Researcher: How can a small helical binder cover both exposed hydrophobic side chains and the polar groups among them? That is the problem posed by this site on a cyclic nucleotide-binding domain-containing protein from Nitrospirota.

The target is: MMEFKDVFEKFDIFNGLDETEKKHIAGLLKRMSFKEDEEIYKEDEDGGTLYFLTNGKVRICKMSTEGDILPYALVKSGEMFGLMSFVDGSKHSAIALADKDCEAVKLERRDVEELMEQDPKMAAKVYKVIAIHLAEIIRSMNNQYMDLTSYMFRKG

The 79-residue starting minibinder is: MSADELRDYAKEKIMKTVKEKMEDDDDDDESSEEFFEEIQGVVMESVDEVKKSSDDKEEKPEVIFEIIQFFLQMRLLSL

Co-folded model of the target and the binder:
């Protein structure tokens, strides 16, 4: 039975895995639902969960010095969040709130670490695809930085 | 406007656009890359507004870099 087929088709990060590998990682995935305005995680909370948003939207927010929660970004269906804290075990740097009712799938860092003892080649593939994804994001951000700094000197 | 006022105005405009995108159901199919490309457009408009100001020509590059930095920090928080 192909559990999580929707996830494997929706998220390009899994394209490097064969069917046996997808079946192994599916055993580590868990489905989650969040109600509108539900707090998925808090700023400075211990991390270690990677979320794959399958339906709905998530607001990434920070609390202002005056106590207001300000939205900075929106995670859309087909995208991930909680990635940085999953990778290095750091605390969350922002608040994640469900914008409307949403559906997600989670992967726990501790389960991948247990996988490292049982199937280190599979665990290495999981970390490799995450590392490649992060490199793509960093490259995109660097390109935007270069475009914007070049733009500041162009004729208005 | 002073340099501080231009910076605050630009950040406010960016954040207003973010809030509007969050309320628009037609954006459900928009990727995060497309979202940040649109915000980059708002940043470019803010850079143009800073360039057109005649009040403090020597502080304009610093204001523009602060606006760009604010935008990139928004991207980092989304990870």
């Amino acid at each position: 039975m192909m559990e999580f087929k929707d996830v494997f088709e929706k998220f390009d990060i899994f394209n490097g895995l064969d069917e046996t590998e997808k079946k192994h990682i599916a055993g580590l995935l868990k489905r989650m639902s969040f109600k509108e305005d539900e707090e998925i995680y808090k700023e400075d909370e211990d991390g270690g969960t990677l979320y794959f948003l399958t339906n709905g939207k998530v607001r990434i927010c920070k609390m202002s010095t005056e106590g207001d929660i300000l939205p900075y970004a929106l995670v859309k269906s087909g995208e991930m969040f909680g990635l940085m804290s999953f990778v290095d075990g750091s605390k969350h740097s922002a608040i994640a709130l469900a914008d409307k009712d949403c559906e997600a799938v989670k992967l726990e860092r501790r389960d991948v670490e247990e996988l490292m003892e049982q199937d280190p080649k599979m665990a290495a593939k999981v970390y490799k695809v995450i590392a490649i994804h992060l490199a793509e994001i960093i490259r995109s951000m660097n390109n935007q930085y270069m475009d914007l700094t070049s733009y500041m000197f162009r004729k208005g | 406007m002073s340099a501080d006022e231009l910076r605050d105005y630009a950040k406010e405009k960016i954040m207003k656009t973010v809030k509007e995108k969050m309320e628009d159901d037609d954006d459900d199919d928009e990727s995060s890359e497309e979202f940040f490309e649109e915000i980059q457009g708002v940043v470019m408009e803010s850079v143009d507004e800073v360039k057109k100001s005649s009040d403090d020509k020597e502080e304009k590059p610093e204001v523009i870099f602060e606006i760009i930095q604010f935008f990139l920090q928004m991207r980092l928080l989304s990870l």

Modeller: All structures and binding effects here are computed, not observed. Each step mutates the binder and is compared with the parent sequence, the best design so far.

Researcher: Binder Arg75, in helix 3, hydrogen-bonds to target Ser140 and Gln144 and rests on Met141. Is the p.Arg75Ile variant a stronger binder?

Modeller: No, it is predicted to be far weaker. Isoleucine keeps the Met141 contact but cannot make those hydrogen bonds, and binder Glu33 and Gln40 lose theirs to the same partners. Arginine probably organizes this polar network.

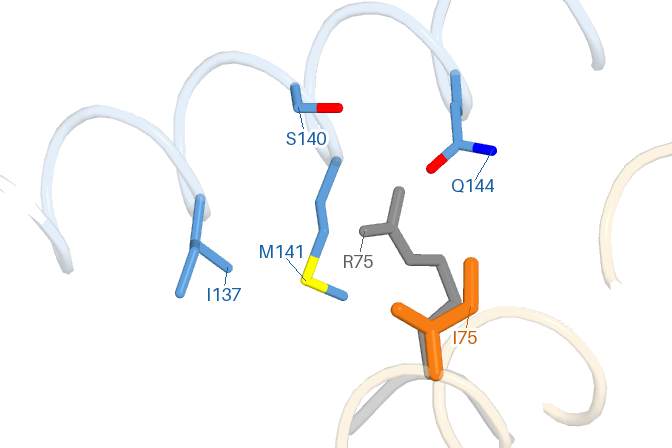
Binder p.Arg75Ile beside target Ser140, Met141 and Gln144, with the old side chain gray, the new orange and target residues blue. Each close-up shows one of several predicted models, with close polar atoms joined by dashes; some don't hold up in repeat predictions, and the text doesn't count them.

Researcher: Binder loop residue Glu30 holds target Lys76 by a salt bridge and a backbone hydrogen bond; Ser78 grazes target Ile60, Ala73 and Met80. If I introduce p.Glu30Arg+p.Ser78Ala, does binding go down?

Modeller: No, predicted binding holds steady. Arg30 keeps the backbone bond despite the neighboring positive charge, and Ala78 remains peripheral. The salt bridge seems dispensable.

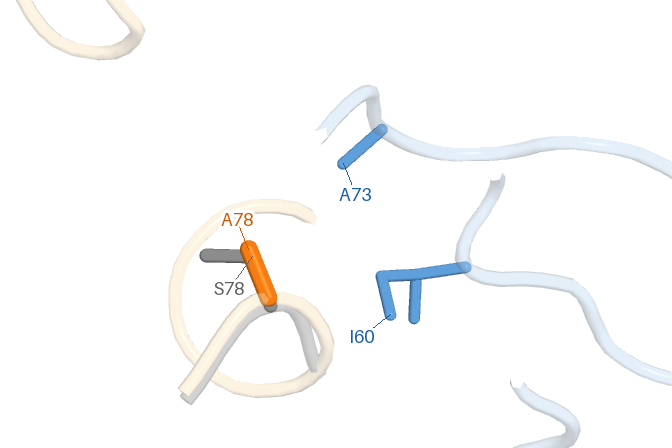
Binder p.Ser78Ala near target Ile60 and Ala73.

Researcher: In binder helix 3, Phe71 lies against target Gln144 and Leu148, and Leu72 against Tyr145. Would p.Glu30Arg+p.Phe71Tyr+p.Leu72Lys make the binder better?

Modeller: Probably not; it looks far worse, with no reliably modelled complex. Arg30 is tolerated in the previous step, so I suspect the polarity added to this hydrophobic face.

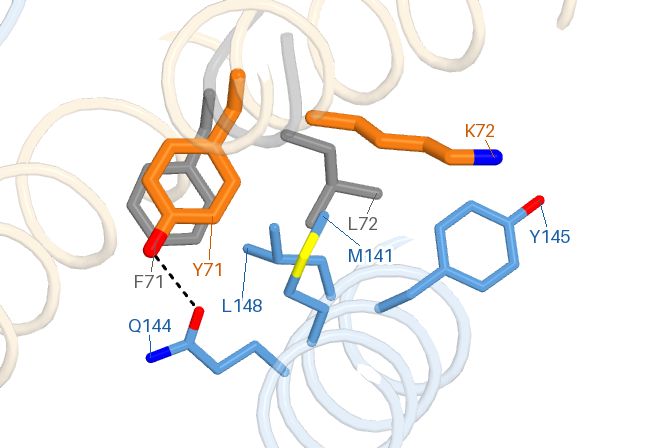
Binder p.Phe71Tyr+p.Leu72Lys near target Met141, Gln144, Tyr145 and Leu148.

Researcher: Binder Ile68 nestles among target Tyr145, Leu148 and Thr149. Does p.Glu30Lys+p.Ile68Trp+p.Arg75Asn, which also alters the Lys76 and Ser140 contacts, disrupt association?

Modeller: Yes, predicted association is badly disrupted, and the binder's placement becomes uncertain. Tryptophan may be too bulky and asparagine too short, but their effects are inseparable here.

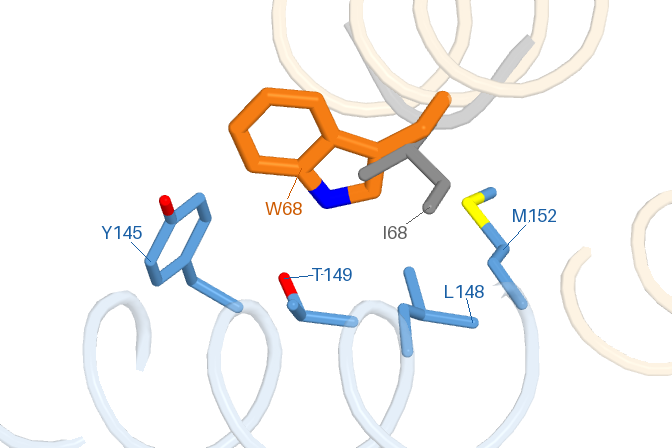
Binder p.Ile68Trp near target Tyr145, Leu148, Thr149 and Met152.

Researcher: Binder Asp28 forms a salt bridge with target Lys57, Glu30 with Lys76, and Phe70 touches target Tyr72. Is p.Asp28Gln+p.Glu30Ser+p.Phe70Gln an improvement or a regression?

Modeller: A predicted regression. Ser30 hydrogen-bonds to Lys76, but neither glutamine finds a lasting partner. Losing the aromatic contact could matter, as could removing both acids.

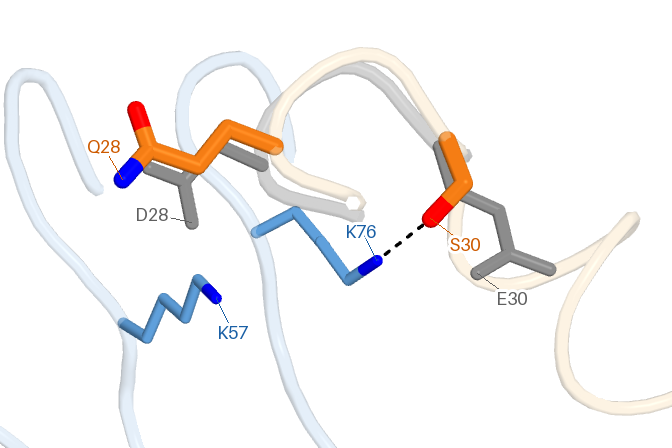
Binder p.Asp28Gln+p.Glu30Ser near target Lys57 and Lys76.

Researcher: With those same two salt bridges in the parent sequence, is p.Asp28Glu+p.Glu30Asp a stronger binder?

Modeller: No, it is expected to bind about as well. Both bridges disappear, while Asp30 retains the backbone bond to target Lys76. Precise charge pairing seems unimportant at these positions.

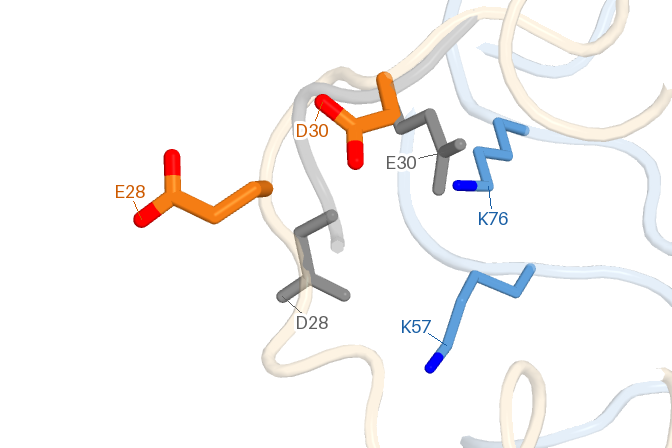
Binder p.Asp28Glu+p.Glu30Asp near target Lys57 and Lys76.

Researcher: Binder Gln40, in helix 2, hydrogen-bonds to target Gln144 and touches Leu148. Binder Leu77 sits among target Lys62, Tyr72, Ser93 and Ala94. With p.Gln40Phe+p.Leu77Phe, does binding go down?

Modeller: Yes, it drops in the prediction. Phe40 makes contact but no hydrogen bond, and Phe77 loses Ser93 and Ala94, perhaps because a ring fits that recess poorly. Either could be responsible.

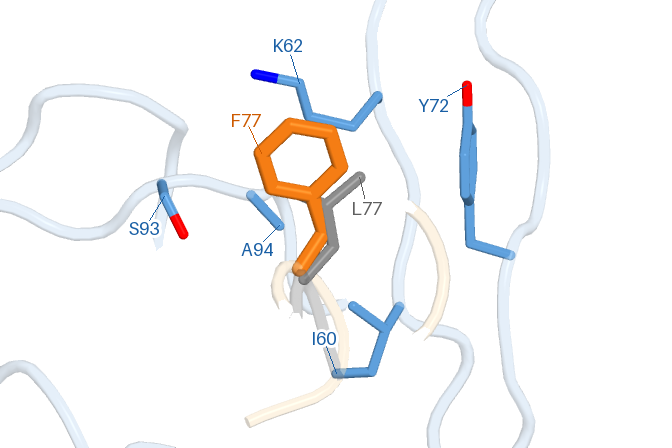
Binder p.Leu77Phe near target Lys62, Tyr72, Ser93 and Ala94.

Researcher: Would p.Gln40Glu alone, at that contact with target Gln144 and Leu148, make the binder better?

Modeller: Probably not; the prediction looks unchanged. Glutamate comes near the like charge of target Asp147, but it preserves glutamine's length, packing and bond to Gln144, which apparently suffices.

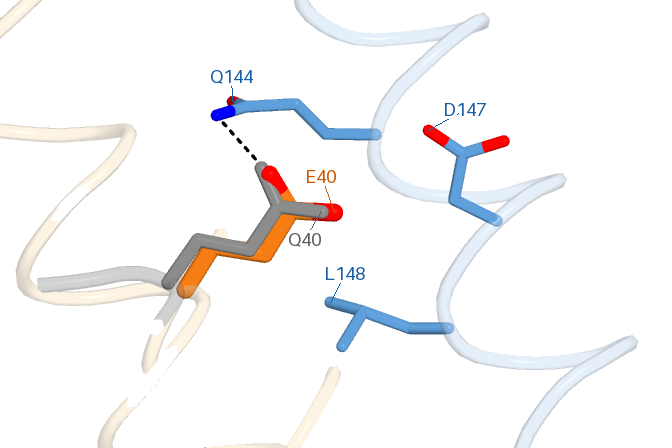
Binder p.Gln40Glu near target Gln144, Asp147 and Leu148.

Researcher: Binder Ile68 and Leu72 both touch target Tyr145, with Ile68 also reaching Leu148 and Thr149. Does p.Ile68Val+p.Leu72Met disrupt association?

Modeller: Yes, modelled association weakens. The shorter valine loses Thr149, while methionine adds Gln144. Both mutations stay hydrophobic, suggesting that shape matters too.

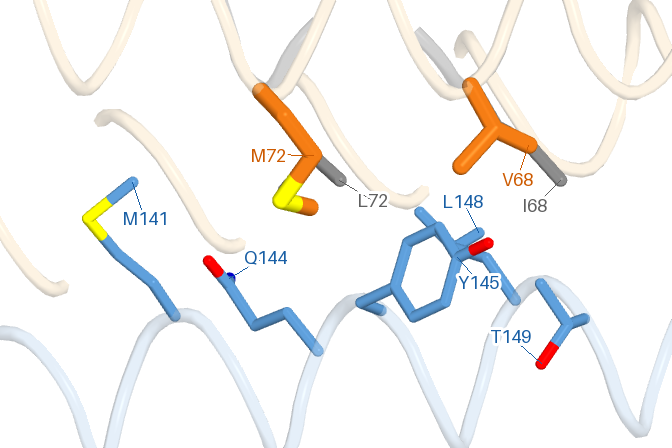
Binder p.Ile68Val+p.Leu72Met near target Gln144, Tyr145, Leu148 and Thr149.

Researcher: Binder Lys19, in helix 1, leans on target Pro71; Asp28 pairs with Lys57, and Arg75 with Ser140 and Gln144. Is p.Lys19Pro+p.Asp28Asn+p.Arg75Met an improvement or a regression?

Modeller: A large predicted regression. Met75 packs without hydrogen bonding, Asn28 has no stable partner, Pro19 only skims Pro71, and the loop's backbone bonds to target Lys76 vanish. Proline may distort the helix, though losing Arg75 could be enough.

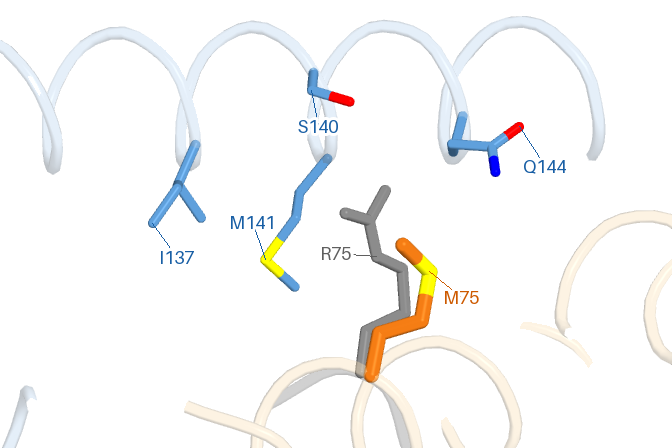
Binder p.Arg75Met near target Ser140, Met141 and Gln144.

Researcher: Next to binder Glu30, which holds target Lys76, Ser31 brushes target Glu79. Is p.Glu30Lys+p.Ser31Thr a stronger binder?

Modeller: Yes, it is predicted to be stronger and becomes the parent sequence. Lys30 keeps the backbone bond, Thr31 makes only glancing contacts, and binder Asp27 takes over the salt bridge to Lys76. The acidic loop may settle differently, but the contacts don't clearly explain the gain.

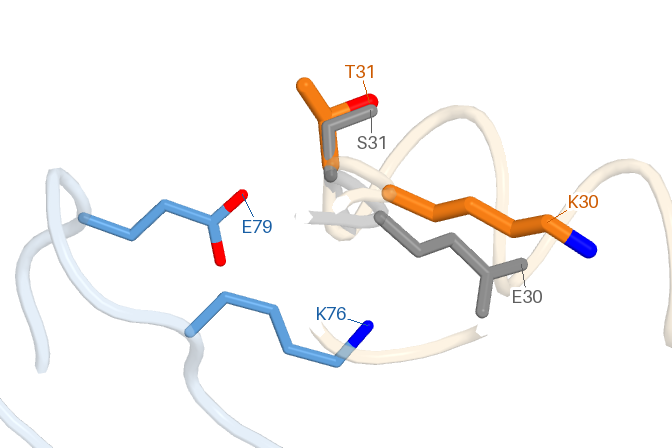
Binder p.Glu30Lys+p.Ser31Thr near target Lys76 and Glu79.

Researcher: Binder Met15 now covers target Leu70 and Tyr72, while Gln40 and Phe71 meet Gln144 and Leu148. If I introduce p.Met15Gly+p.Gln40Asn+p.Phe71Tyr, does binding go down?

Modeller: Yes, predicted binding drops sharply, leaving no trustworthy arrangement. Glycine may loosen helix 1, and asparagine shortens a polar contact. Both Tyr71 variants fare badly, although neither isolates that mutation.

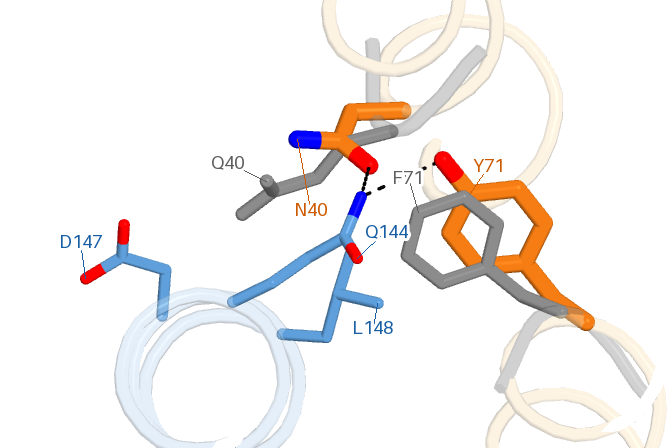
Binder p.Gln40Asn+p.Phe71Tyr near target Gln144, Asp147 and Leu148.

Researcher: Binder Met44, in helix 2, rests against target Tyr151. Would p.Met44Lys make the binder better?

Modeller: Probably, yes; predicted binding improves, making this the parent sequence. Lysine lies along target Leu148 and Tyr151 and forms a salt bridge with Asp147, to which binder Gln40 now also hydrogen-bonds. Its hydrocarbon stem likely does methionine's job while its charged tip adds a partner.

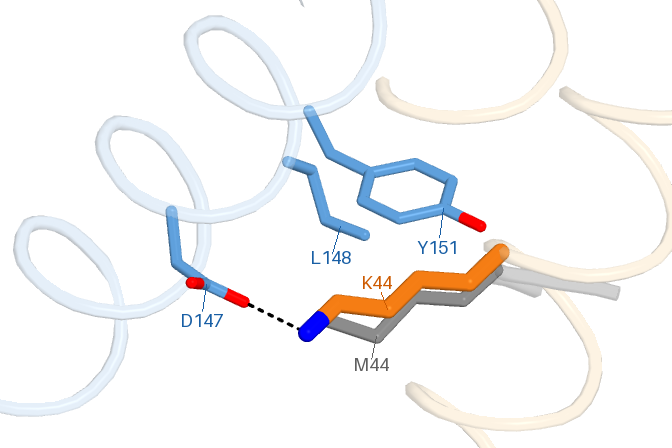
Binder p.Met44Lys near target Asp147, Leu148 and Tyr151.

Researcher: Binder Phe35 touches target Ala73, Pro61 grazes Met152, and Leu72 now contacts Met141 and Tyr145. Does p.Phe35Ile+p.Pro61Trp+p.Leu72Glu disrupt association?

Modeller: Yes, computed association suffers. Trp61 packs against target Met152 and Phe153, but Ile35 leaves Ala73 and Glu72 leaves Met141. Lost packing and a charge on the hydrophobic face plausibly outweigh the addition.

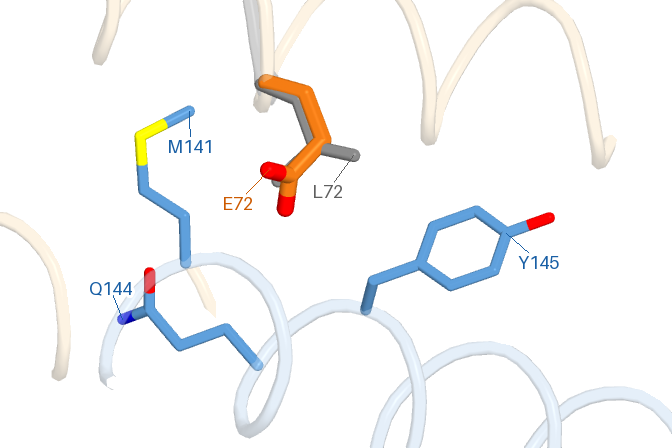
Binder p.Leu72Glu near target Met141, Gln144 and Tyr145.

Researcher: Binder Ser32 hydrogen-bonds to target Glu79 and the Leu74 backbone, Gln40 bonds to Gln144 and Asp147, and Met15 covers Leu70 and Tyr72. Is p.Met15Glu+p.Ser32Val+p.Gln40Glu an improvement or a regression?

Modeller: A large regression, as modelled. Glu15 hydrogen-bonds to Tyr72, but Val32 keeps only its backbone bond to Glu79, and Glu40 swaps the Asp147 bond for a like-charge encounter. I suspect the missing serine hydroxyl, though Glu40 may cost more in this parent sequence.

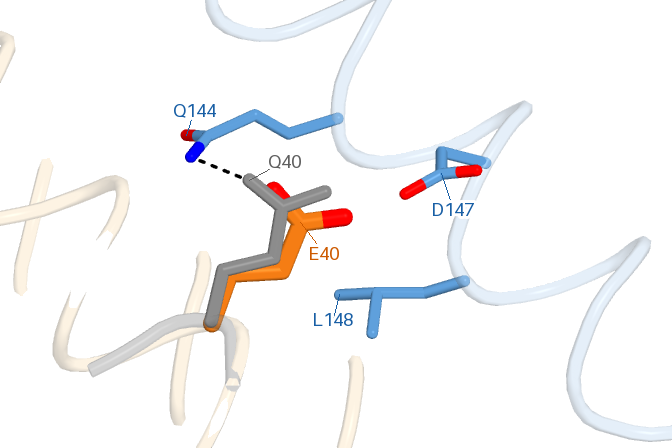
Binder p.Gln40Glu near target Gln144, Asp147 and Leu148.

Researcher: Changing only binder Met15, over target Leu70 and Tyr72, is p.Met15Pro a stronger binder?

Modeller: No, it is predicted to be weaker. Proline keeps Tyr72 but loses Leu70, and the binder loop's salt bridges to target Lys57 and Lys76 disappear. Lacking a backbone NH, proline probably disturbs helix 1.

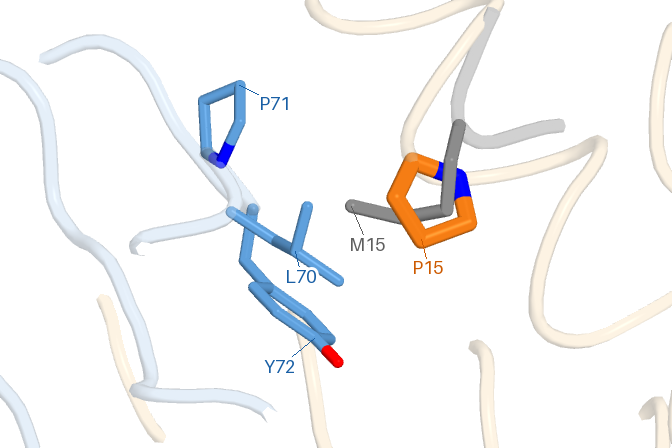
Binder p.Met15Pro near target Leu70, Pro71 and Tyr72.

Researcher: In binder helix 3, Ile64 touches target Met152, Phe71 touches Gln144 and Leu148, and Met74 touches Tyr72. With p.Ile64Trp+p.Phe71Trp+p.Met74Trp, does binding go down?

Modeller: Yes, computed binding falls steeply. Trp64 adds target Phe153 and Trp74 retains Tyr72, but Trp71 loses Gln144 and scarcely reaches Leu148. Three large rings may crowd a closely fitted surface.

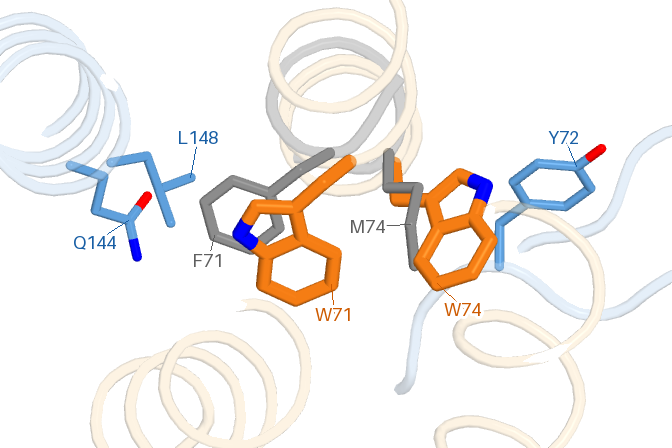
Binder p.Phe71Trp+p.Met74Trp near target Tyr72, Gln144 and Leu148.

Researcher: Binder Met22 lies on target Arg59, Pro71, Ala73 and Leu74, Met15 on Leu70 and Tyr72, and Phe65 on Thr149 and Met152. Would p.Met15Glu+p.Met22Ile+p.Phe65Met make the binder better?

Modeller: Probably, yes; predicted binding improves, and it is carried forward. Glu15 hydrogen-bonds to and packs against Tyr72, Ile22 adds Tyr72, and Met65 adds Tyr145. Binder Asp25 engages target Lys57 as Asp27 and Asp28 give up their salt bridges. Closer packing around both tyrosines may help, but no single mutation can take the credit.

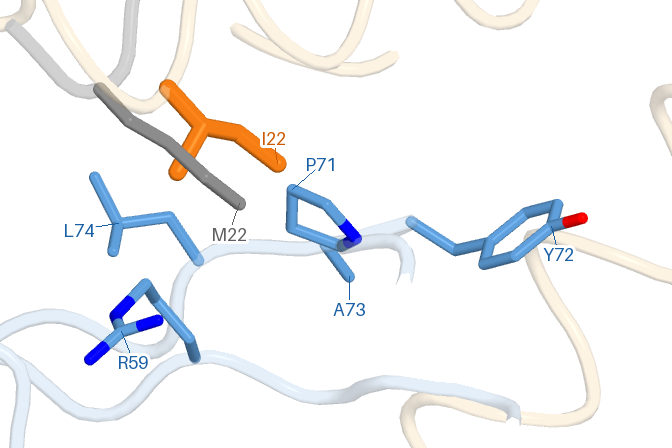
Binder p.Met22Ile near target Arg59, Pro71, Tyr72, Ala73 and Leu74.

Researcher: Which design is best overall?

Modeller: That last one, with p.Met15Glu+p.Met22Ile+p.Glu30Lys+p.Ser31Thr+p.Met44Lys+p.Phe65Met. It has a confidently modelled interface and is predicted to bind far better than the starting design.

Its sequence is: MSADELRDYAKEKIEKTVKEKIEDDDDDDKTSEEFFEEIQGVVKESVDEVKKSSDDKEEKPEVIMEIIQFFLQMRLLSL

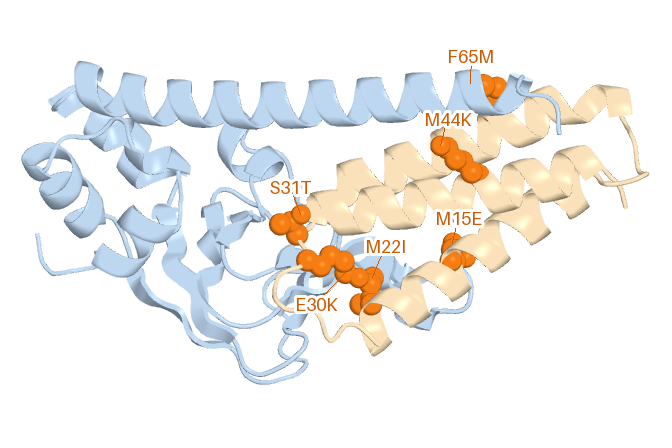
The final complex, with the target pale blue, the binder pale orange and side chains differing from the start as orange spheres.

Researcher: What does this target want from a binder?

Modeller: The predictions favor well-fitted hydrophobic side chains along the target helix from Met141 to Met152, supplied by binder Ile64, Met65, Ile68, Phe71 and Leu72. Around target Tyr72, they favor nonpolar packing from binder Ile22, Met74 and Leu77, with Glu15 accepting a hydrogen bond. Most of these preferences come from combined mutations, so they are tentative.

Single mutations give firmer support to binder Arg75, bonding to target Ser140 and Gln144, and Lys44, packing while pairing with target Asp147. The predictions also favor a glutamine-length polar side chain at binder position 40, a hydroxyl at 32, and a loop backbone that holds target Lys76; individual loop salt bridges appear interchangeable. They argue against replacing Arg75, putting proline in helix 1, or adding charge or excess bulk to the hydrophobic face of helix 3.